Biochemist: The target is 2-iminobutanoate/2-iminopropanoate deaminase from the Fusarium solani species complex, and the binder is an 88-residue minibinder.

Target sequence: MIGTTLLKTTTLVLAAVGAVLAAPSPALQARSKSPITHLGNKGAILSGGVMTKDLVYTSGTVPSVNGTIPEGIEAQVAAVIDNISLILEEAGTSWENAIKTTVFLANMSDFAAMNAVYGRMLPDPKPARTTIQAGKLPGDFLVEIEAIVAQPHC

Starting binder: NKMIEIYARLQALRVNRRFKGKGKLSEEELEKKVNDYIEKIRSGKLKMDISLELLKIRQKENEAEYPKDSPEYKIIDELIKMLKKELQ

A model of the two together, with the target as the first chain:
């Protein structure tokens, strides 16, 4: 006597509940697979960011907003900081844990305007910082920033 | 109290539109993201960036992404107006 029971109905309900309500953040899932997790846009040449259990490194981040560059240094600094903030959120950290920033300006004449936006947007205390005028940025940008940020959890 | 909630909704909508693309969040997903931002702000892990200058930048971002008569634009526009009111 052989009875075969066919289980026919696999419902999206279990998958939806697991994916929506119980699923850990992408950053948490990535930690379980390897010591290095890639963050943000992952292109052929670079990732937006990379993290270990202790640290987040961002690429030099440019002020692109959905494929466009906002006008003026103030809007571009805000866009770069926003773009980095999204990478940090994906990593499960925030600007409060920033260790170092490096700011590349197309023209040092923008230093004061950059500082005004940077100072308002980043929390206190501020991270270590280097600011230089680049010989040339990799596009018609006024600013590019990279960051090194600590993870709050090991 | 109300300002934190307004700001958290603004951030949740902005992040969804920018990082994850322009797909719809379910009502539950949006509320979860809002509550996460509220917790981060109250614990000091996230700074509210609501200066008048930054709110003008946020409004320009909204104008660039959506037509002014769209429901997407109007939601962000109203949240920015509410935050500007609190700065006065």
């Amino acid at each position: 006597m052989i009875g075969t029971t066919l289980l026919k109905t696999t419902t999206l309900v279990l998958a939806a509940v697991g994916a929506v309500l119980a699923a850990p953040s992408p950053a948490l899932q990535a930690r379980s697979k390897s010591p290095i997790t890639h963050l943000g846009n992952k292109g052929a040449i670079l990732s937006g960011g990379v993290m270990t259990k202790d640290l987040v490194y961002t690429s030099g981040t440019v002020p692109s907003v959905n494929g466009t560059i906002p006008e003026g240094i103030e809007a571009q600094v805000a866009a770069v900081i926003d773009n980095i903030s999204l990478i940090l959120e994906e990593a499960g950290t925030s600007w409060e844990n920033a260790i170092k920033t490096t700011v590349f300006l197309a023209n040092m004449s923008d230093f004061a305007a950059m500082n005004a936006v940077y100072g308002r947007m980043l929390p206190d205390p501020k991270p270590a910082r280097t600011t230089i005028q680049a010989g040339k940025l990799p596009g018609d940008f006024l600013v590019e920033i990279e960051a090194i940020v600590a993870q709050p959890h090991c | 109290n109300k300002m934190i909630e307004i700001y958290a909704r603004l951030q949740a909508l902005r992040v969804n539109r920018r990082f994850k693309g322009k797909g719809k969040l379910s009502e539950e997903e949006l509320e979860k993201k809002v509550n996460d931002y509220i917790e981060k702000i109250r614990s000091g892990k996230l700074k509210m960036d609501i200066s008048l200058e930054l709110l003008k930048i946020r409004q320009k971002e909204n104008e660039a992404e959506y037509p002014k008569d769209s429901p997407e634009y109007k939601i962000i526009d109203e949240l920015i107006k509410m935050l500007k009111k609190e700065l006065q």

What does the site look like?

Structural biologist: It covers helical stretches of the target around E74 to E90 and V117 to M121, plus neighbouring loops. All structures and binding effects here are computed, not measured. The starting binder has no reliably predicted placement, and each mutant is built on the running best and compared with it.

Biochemist: What happens with R17->W in the binder's helix 1 and L54->F in helix 3?

Structural biologist: They give a predicted loss. Both add aromatic bulk, but the binder's position is uncertain before and after, so no contact explains it.

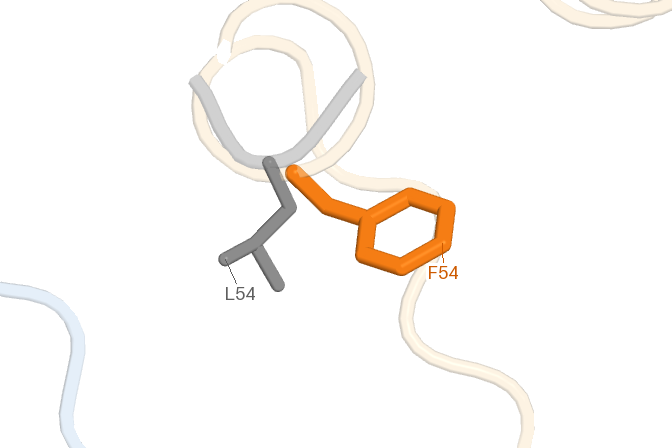
L54->F, with the old binder laid onto the new pose and no target residue near enough to draw; close-ups show old side chains in gray, new ones in orange and target residues in blue. Each close-up shows one of several predicted models, with close polar atoms joined by dashes; the text goes by what most predictions agree on, which may be fewer bonds.

Biochemist: And Q11->R in helix 1 with L46->E in a loop?

Structural biologist: Predicted binding is essentially unchanged. Adding a positive and a negative charge leaves the placement unresolved, and the starting design remains the running best.

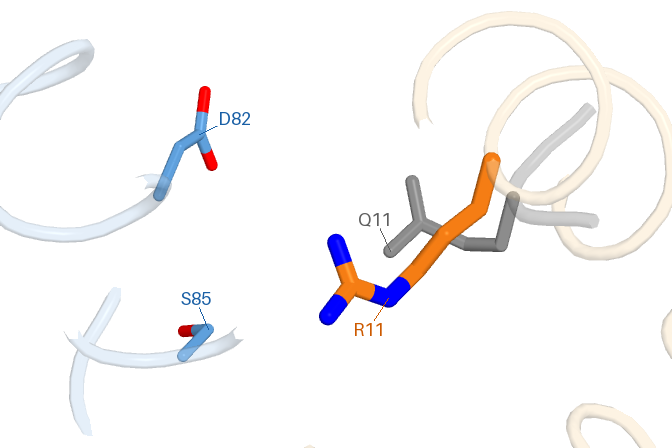
Q11->R with target D82 and S85.

Biochemist: What about R14->N in helix 1 with L54->F?

Structural biologist: That pair is predicted to destabilize the complex, again without a dependable pose. Both mutants carrying L54->F lose, but each has another mutation, so the phenylalanine cannot be singled out.

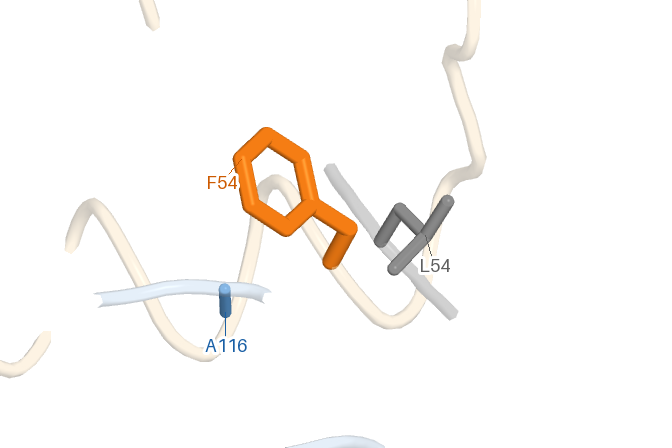
L54->F with target A116, the old binder laid onto the new pose.

Biochemist: How do E29->D and K33->R, both in helix 2, fare?

Structural biologist: There is no appreciable predicted change. Each keeps its charge while altering side-chain shape, and the binder still finds no definite position.

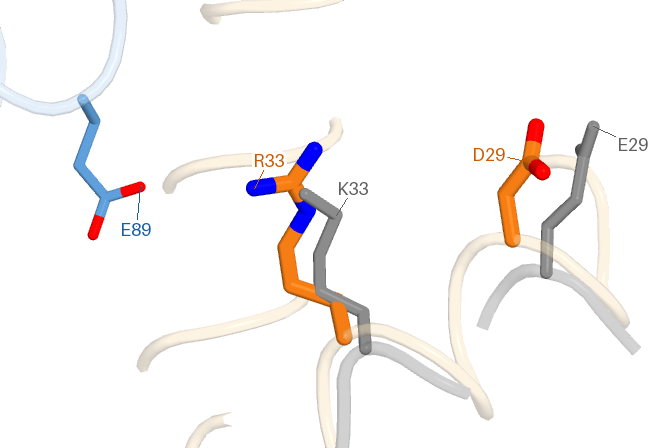
K33->R and E29->D with target E89, the old binder laid onto the new pose.

Biochemist: Take Q11->R with Y37->R in helix 2 and D49->M in a loop.

Structural biologist: The result is a predicted loss. Adding arginines and removing an aspartate makes the binder more positive, but without a trustworthy pose the cause stays open.

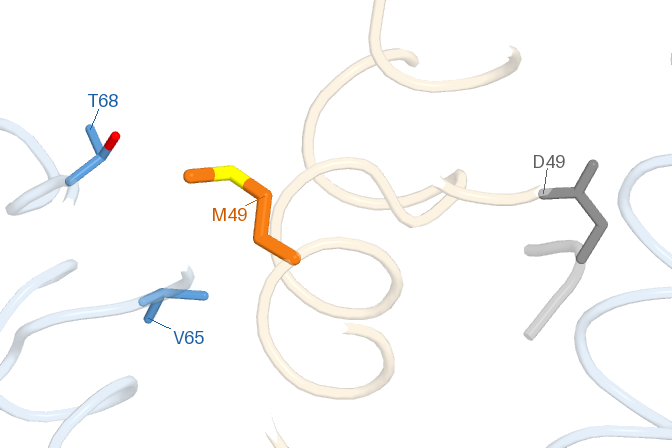
D49->M with target V65 and T68, the old binder laid onto the new pose.

Biochemist: What of K47->V in a loop, with E61->I and E65->A in helix 3?

Structural biologist: Together they are predicted to destabilize the complex. Charged side chains become nonpolar, with no reliable sign that they find a surface to pack against.

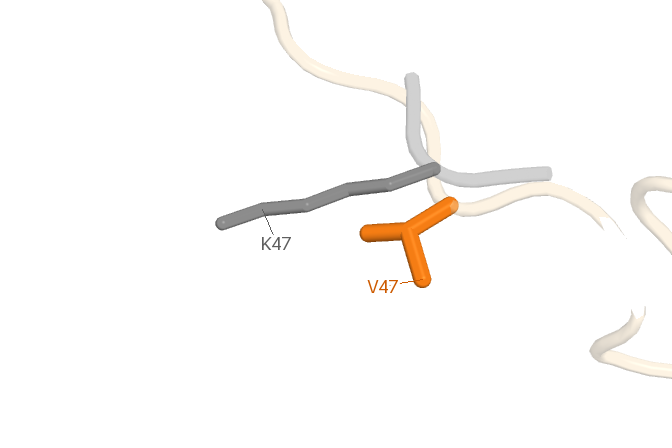
K47->V, the old binder laid onto the new pose, with no target residue near enough to draw.

Biochemist: And E53->I, I57->S and R58->Y, all in helix 3?

Structural biologist: A predicted loss. The helix gives up charges at 53 and 58 and a hydrophobic side chain at 57, but the placement is too uncertain to say which matters.

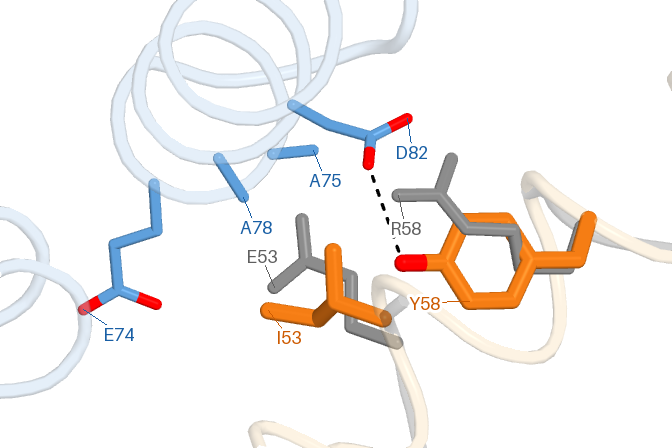
E53->I and R58->Y with target E74, A75, A78 and D82, the old binder laid onto the new pose.

Biochemist: Suppose R18->A in helix 1 accompanies E53->F and R58->Y.

Structural biologist: This mutant is also predicted to destabilize the complex. It trades charges for a methyl group and aromatic rings, and offers no firm contacts to interpret.

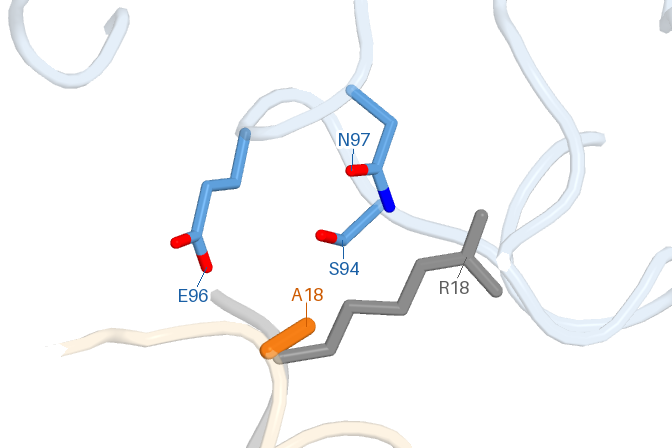
R18->A with target S94, E96 and N97, the old binder laid onto the new pose.

Biochemist: What do E53->N and A64->K do in helix 3?

Structural biologist: They bring a predicted loss, with the pose still in doubt. Every replacement of E53 so far accompanies a loss, whether aliphatic, aromatic or polar, though none comes alone.

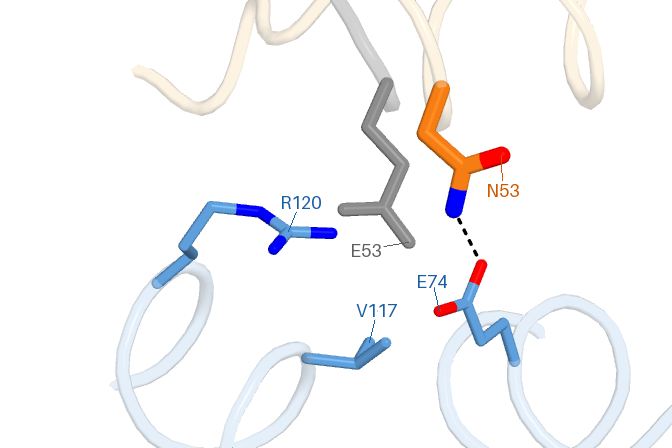
E53->N with target E74, V117 and R120.

Biochemist: How about the loop mutations K22->S and K45->Y?

Structural biologist: Replacing those lysines is predicted to destabilize the complex. Neither version is placed reliably enough to show why.

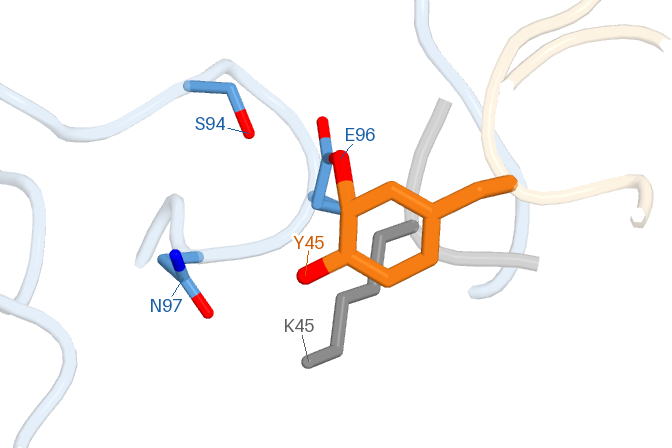
K45->Y with target S94, E96 and N97.

Biochemist: And G23->P and D49->N in the loops, with R58->Y?

Structural biologist: The outcome is a predicted loss, so the starting design is still the running best. Proline restricts a flexible backbone and the other mutations remove charges, but no credible interface emerges.

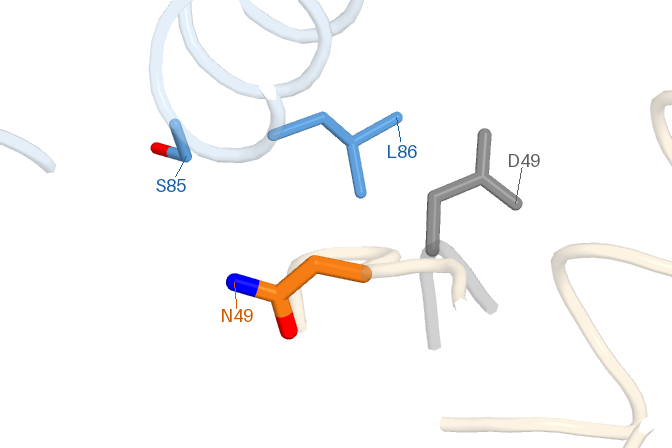
D49->N with target S85 and L86, the old binder laid onto the new pose.

Biochemist: What comes of D49->M with L52->P and K60->I in helix 3?

Structural biologist: A large predicted gain, and this becomes the running best. The binder now has a well-defined pose. Its M49 rests against target S85 and M121, I60 just grazes target V65, and P52 makes no lasting contact.

A flexible, nonpolar methionine plausibly suits the surface by target M121 better than aspartate, which is costly to bury. Yet D49->M also appears in an earlier losing mutant, so the credit belongs to the combination. The proline may act indirectly, by shaping the backbone near the start of helix 3.

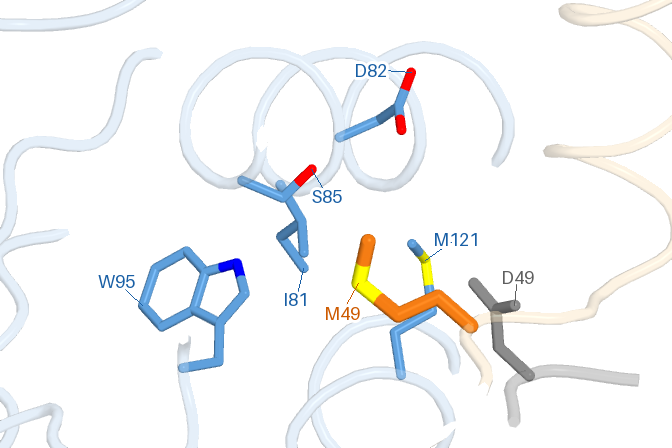
D49->M with target I81, D82, S85, W95 and M121.

Biochemist: On that background, what about R14->Q with L46->G?

Structural biologist: They are predicted to destabilize the complex. Binder R14 forms a salt bridge with target D82 and lies against target L86, whereas the shorter, neutral glutamine holds neither. Binder L46 only brushes target S94 and E96, and glycine keeps a faint touch on E96.

Binder M49 picks up packing on target W95, but the mutant loses overall. The missing salt bridge is the likeliest cause, although glycine may also loosen the loop.

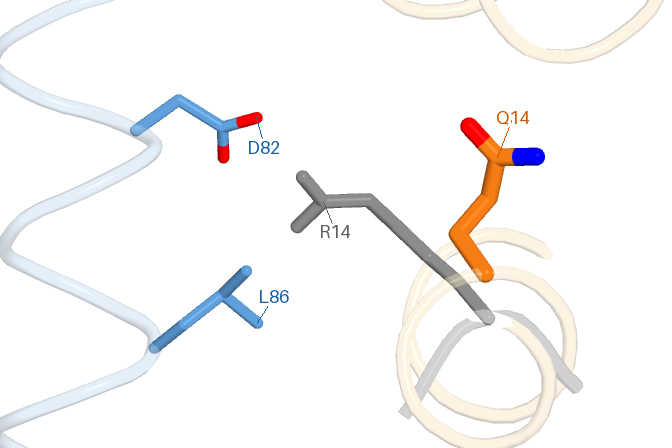
R14->Q with target D82 and L86.

Biochemist: What does Y37->R do alongside E65->D?

Structural biologist: The pair gives a predicted gain and is carried forward. Binder Y37 hydrogen-bonds to target E89 and packs against it, while arginine makes a salt bridge there. Binder residue 65 only skims target N66, as either glutamate or aspartate.

Pairing the target's carboxylate with a positive charge is the probable benefit, though it is not isolated. Y37->R is also in an earlier losing mutant with no settled pose, so any advantage seems to depend on the rest of the binder.

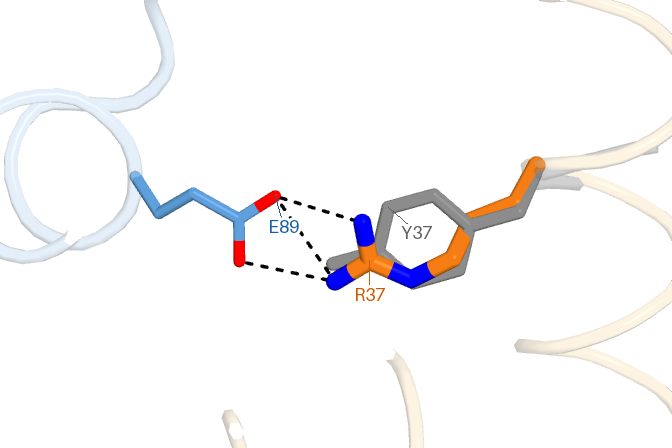
Y37->R with target E89, the old binder laid onto the new pose.

Biochemist: And I57->V with A64->S, both in helix 3?

Structural biologist: These are predicted to stabilize the complex, making a new running best. Valine keeps isoleucine's packing on target V65, A78 and A79 with one carbon fewer. Serine retains alanine's contact with target N66 and adds a hydrogen bond to it.

The pose also shifts. Binder R14 gains a hydrogen bond to the backbone of target D82, M49 packs against target M121, and E53 reaches target V117. The smaller valine may let the helix settle differently, or the serine's hydroxyl may draw it over; their effects cannot be separated.

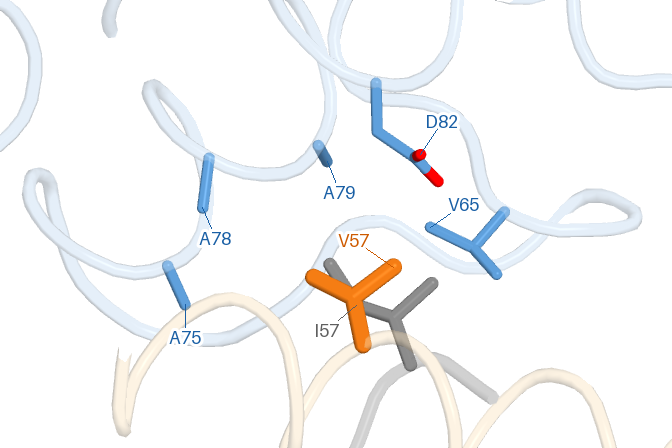
I57->V with target V65, A75, A78, A79 and D82.

Biochemist: What about Q11->R, R42->K in helix 2, and E61->S?

Structural biologist: That is a predicted loss. Binder Q11 scarcely meets target D82, while arginine forms a salt bridge with target E89. Residue 42 has no persistent contact either way. Binder E61 packs on target V65 but sits near the like charge of target D82; serine removes that repulsion and only brushes V65 and N66.

The binder moves, losing the hydrogen bonds from its R14 to the target D82 backbone and from its R18 to target N66, along with M49's packing on target I81. Attractive local changes in charge apparently fail to repay the disruption elsewhere.

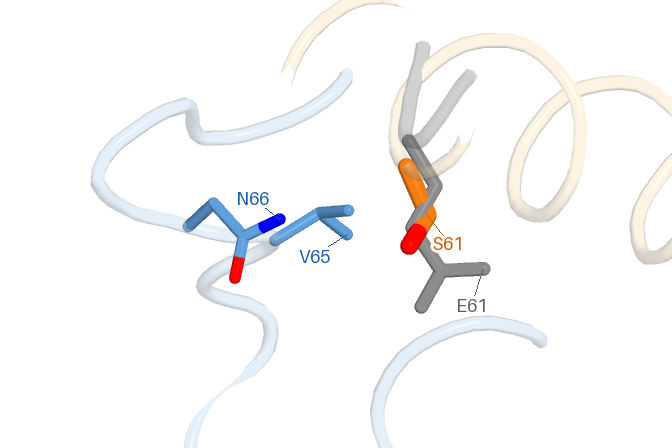
E61->S with target V65 and N66.

Biochemist: And R58->W with M82->G in the binder's helix 4?

Structural biologist: Predicted binding stays about level, so the running best is kept. The salt bridge from binder R58 to target D82 gives way to a hydrogen bond and packing from tryptophan. Binder residue 82 makes no steady contact in either form.

As the pose shifts, binder L54 gains packing on target A78. However, binder R14 loses its bond to the target D82 backbone, E53 leaves target V117, and S64 loses its hydrogen bond to target N66. These changes may roughly cancel.

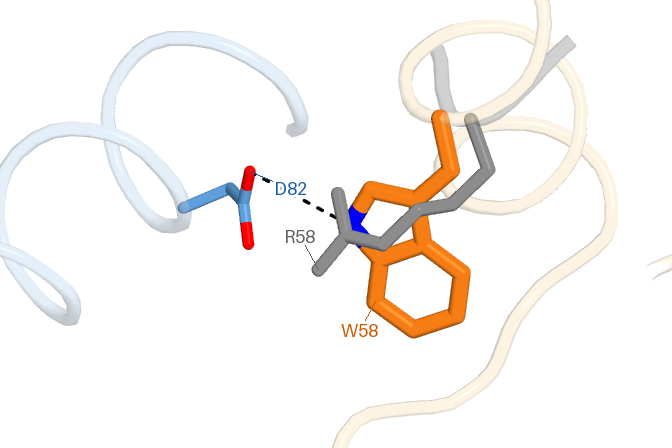
R58->W with target D82.

Biochemist: Which design is best overall?

Structural biologist: The one carrying Y37->R, D49->M, L52->P, I57->V, K60->I, A64->S and E65->D. It shows a large predicted gain over the start and a confidently modelled interface.

Final binder: NKMIEIYARLQALRVNRRFKGKGKLSEEELEKKVNDRIEKIRSGKLKMMISPELLKVRQIENESDYPKDSPEYKIIDELIKMLKKELQ

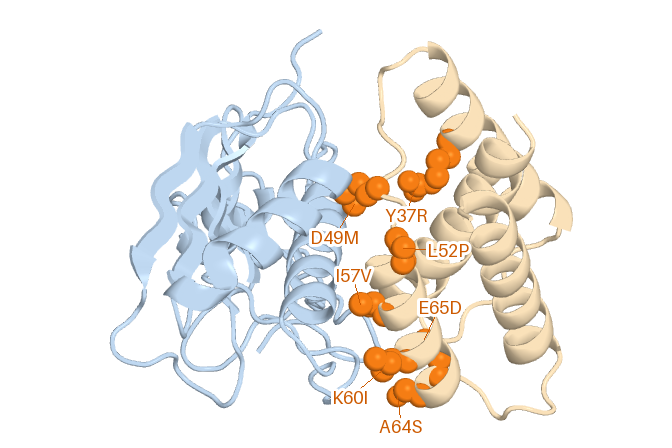
The whole final complex, with the target pale blue, the binder pale orange and side chains that differ from the start as orange spheres.

Biochemist: So what does this target want from a binder?

Structural biologist: The predictions favor positive side chains facing its acidic helix: binder R14 and R58 at target D82, and R37 at target E89. Position 58 also tolerates tryptophan in the mutant that carries it. Binder E53 supplies the opposite charge for target R120.

They also favor nonpolar packing beside those charges. Binder M49 lies against target I81, W95 and M121, with L54 also on M121. The compact V57 fits target V65, A78 and A79, while I60 covers target V65, T68 and P70. Binder V15 packs on target E89, and F19 on target L86, E89 and E90.

At the edges, the models favor hydrogen-bonding groups. Binder R18, S64 and D65 all bond to target N66, while K47 bonds to target E96 and the backbone of R120 and L122. Many of these positions are never varied alone, so their roles are inferred from the modelled contacts.

The predictions argue against shortening and neutralizing binder R14, and suggest caution in replacing E53 or E61, despite E61's nearby like charge. Above all, they disfavor adding a salt bridge at the expense of the hydrogen bonds and packing already in place.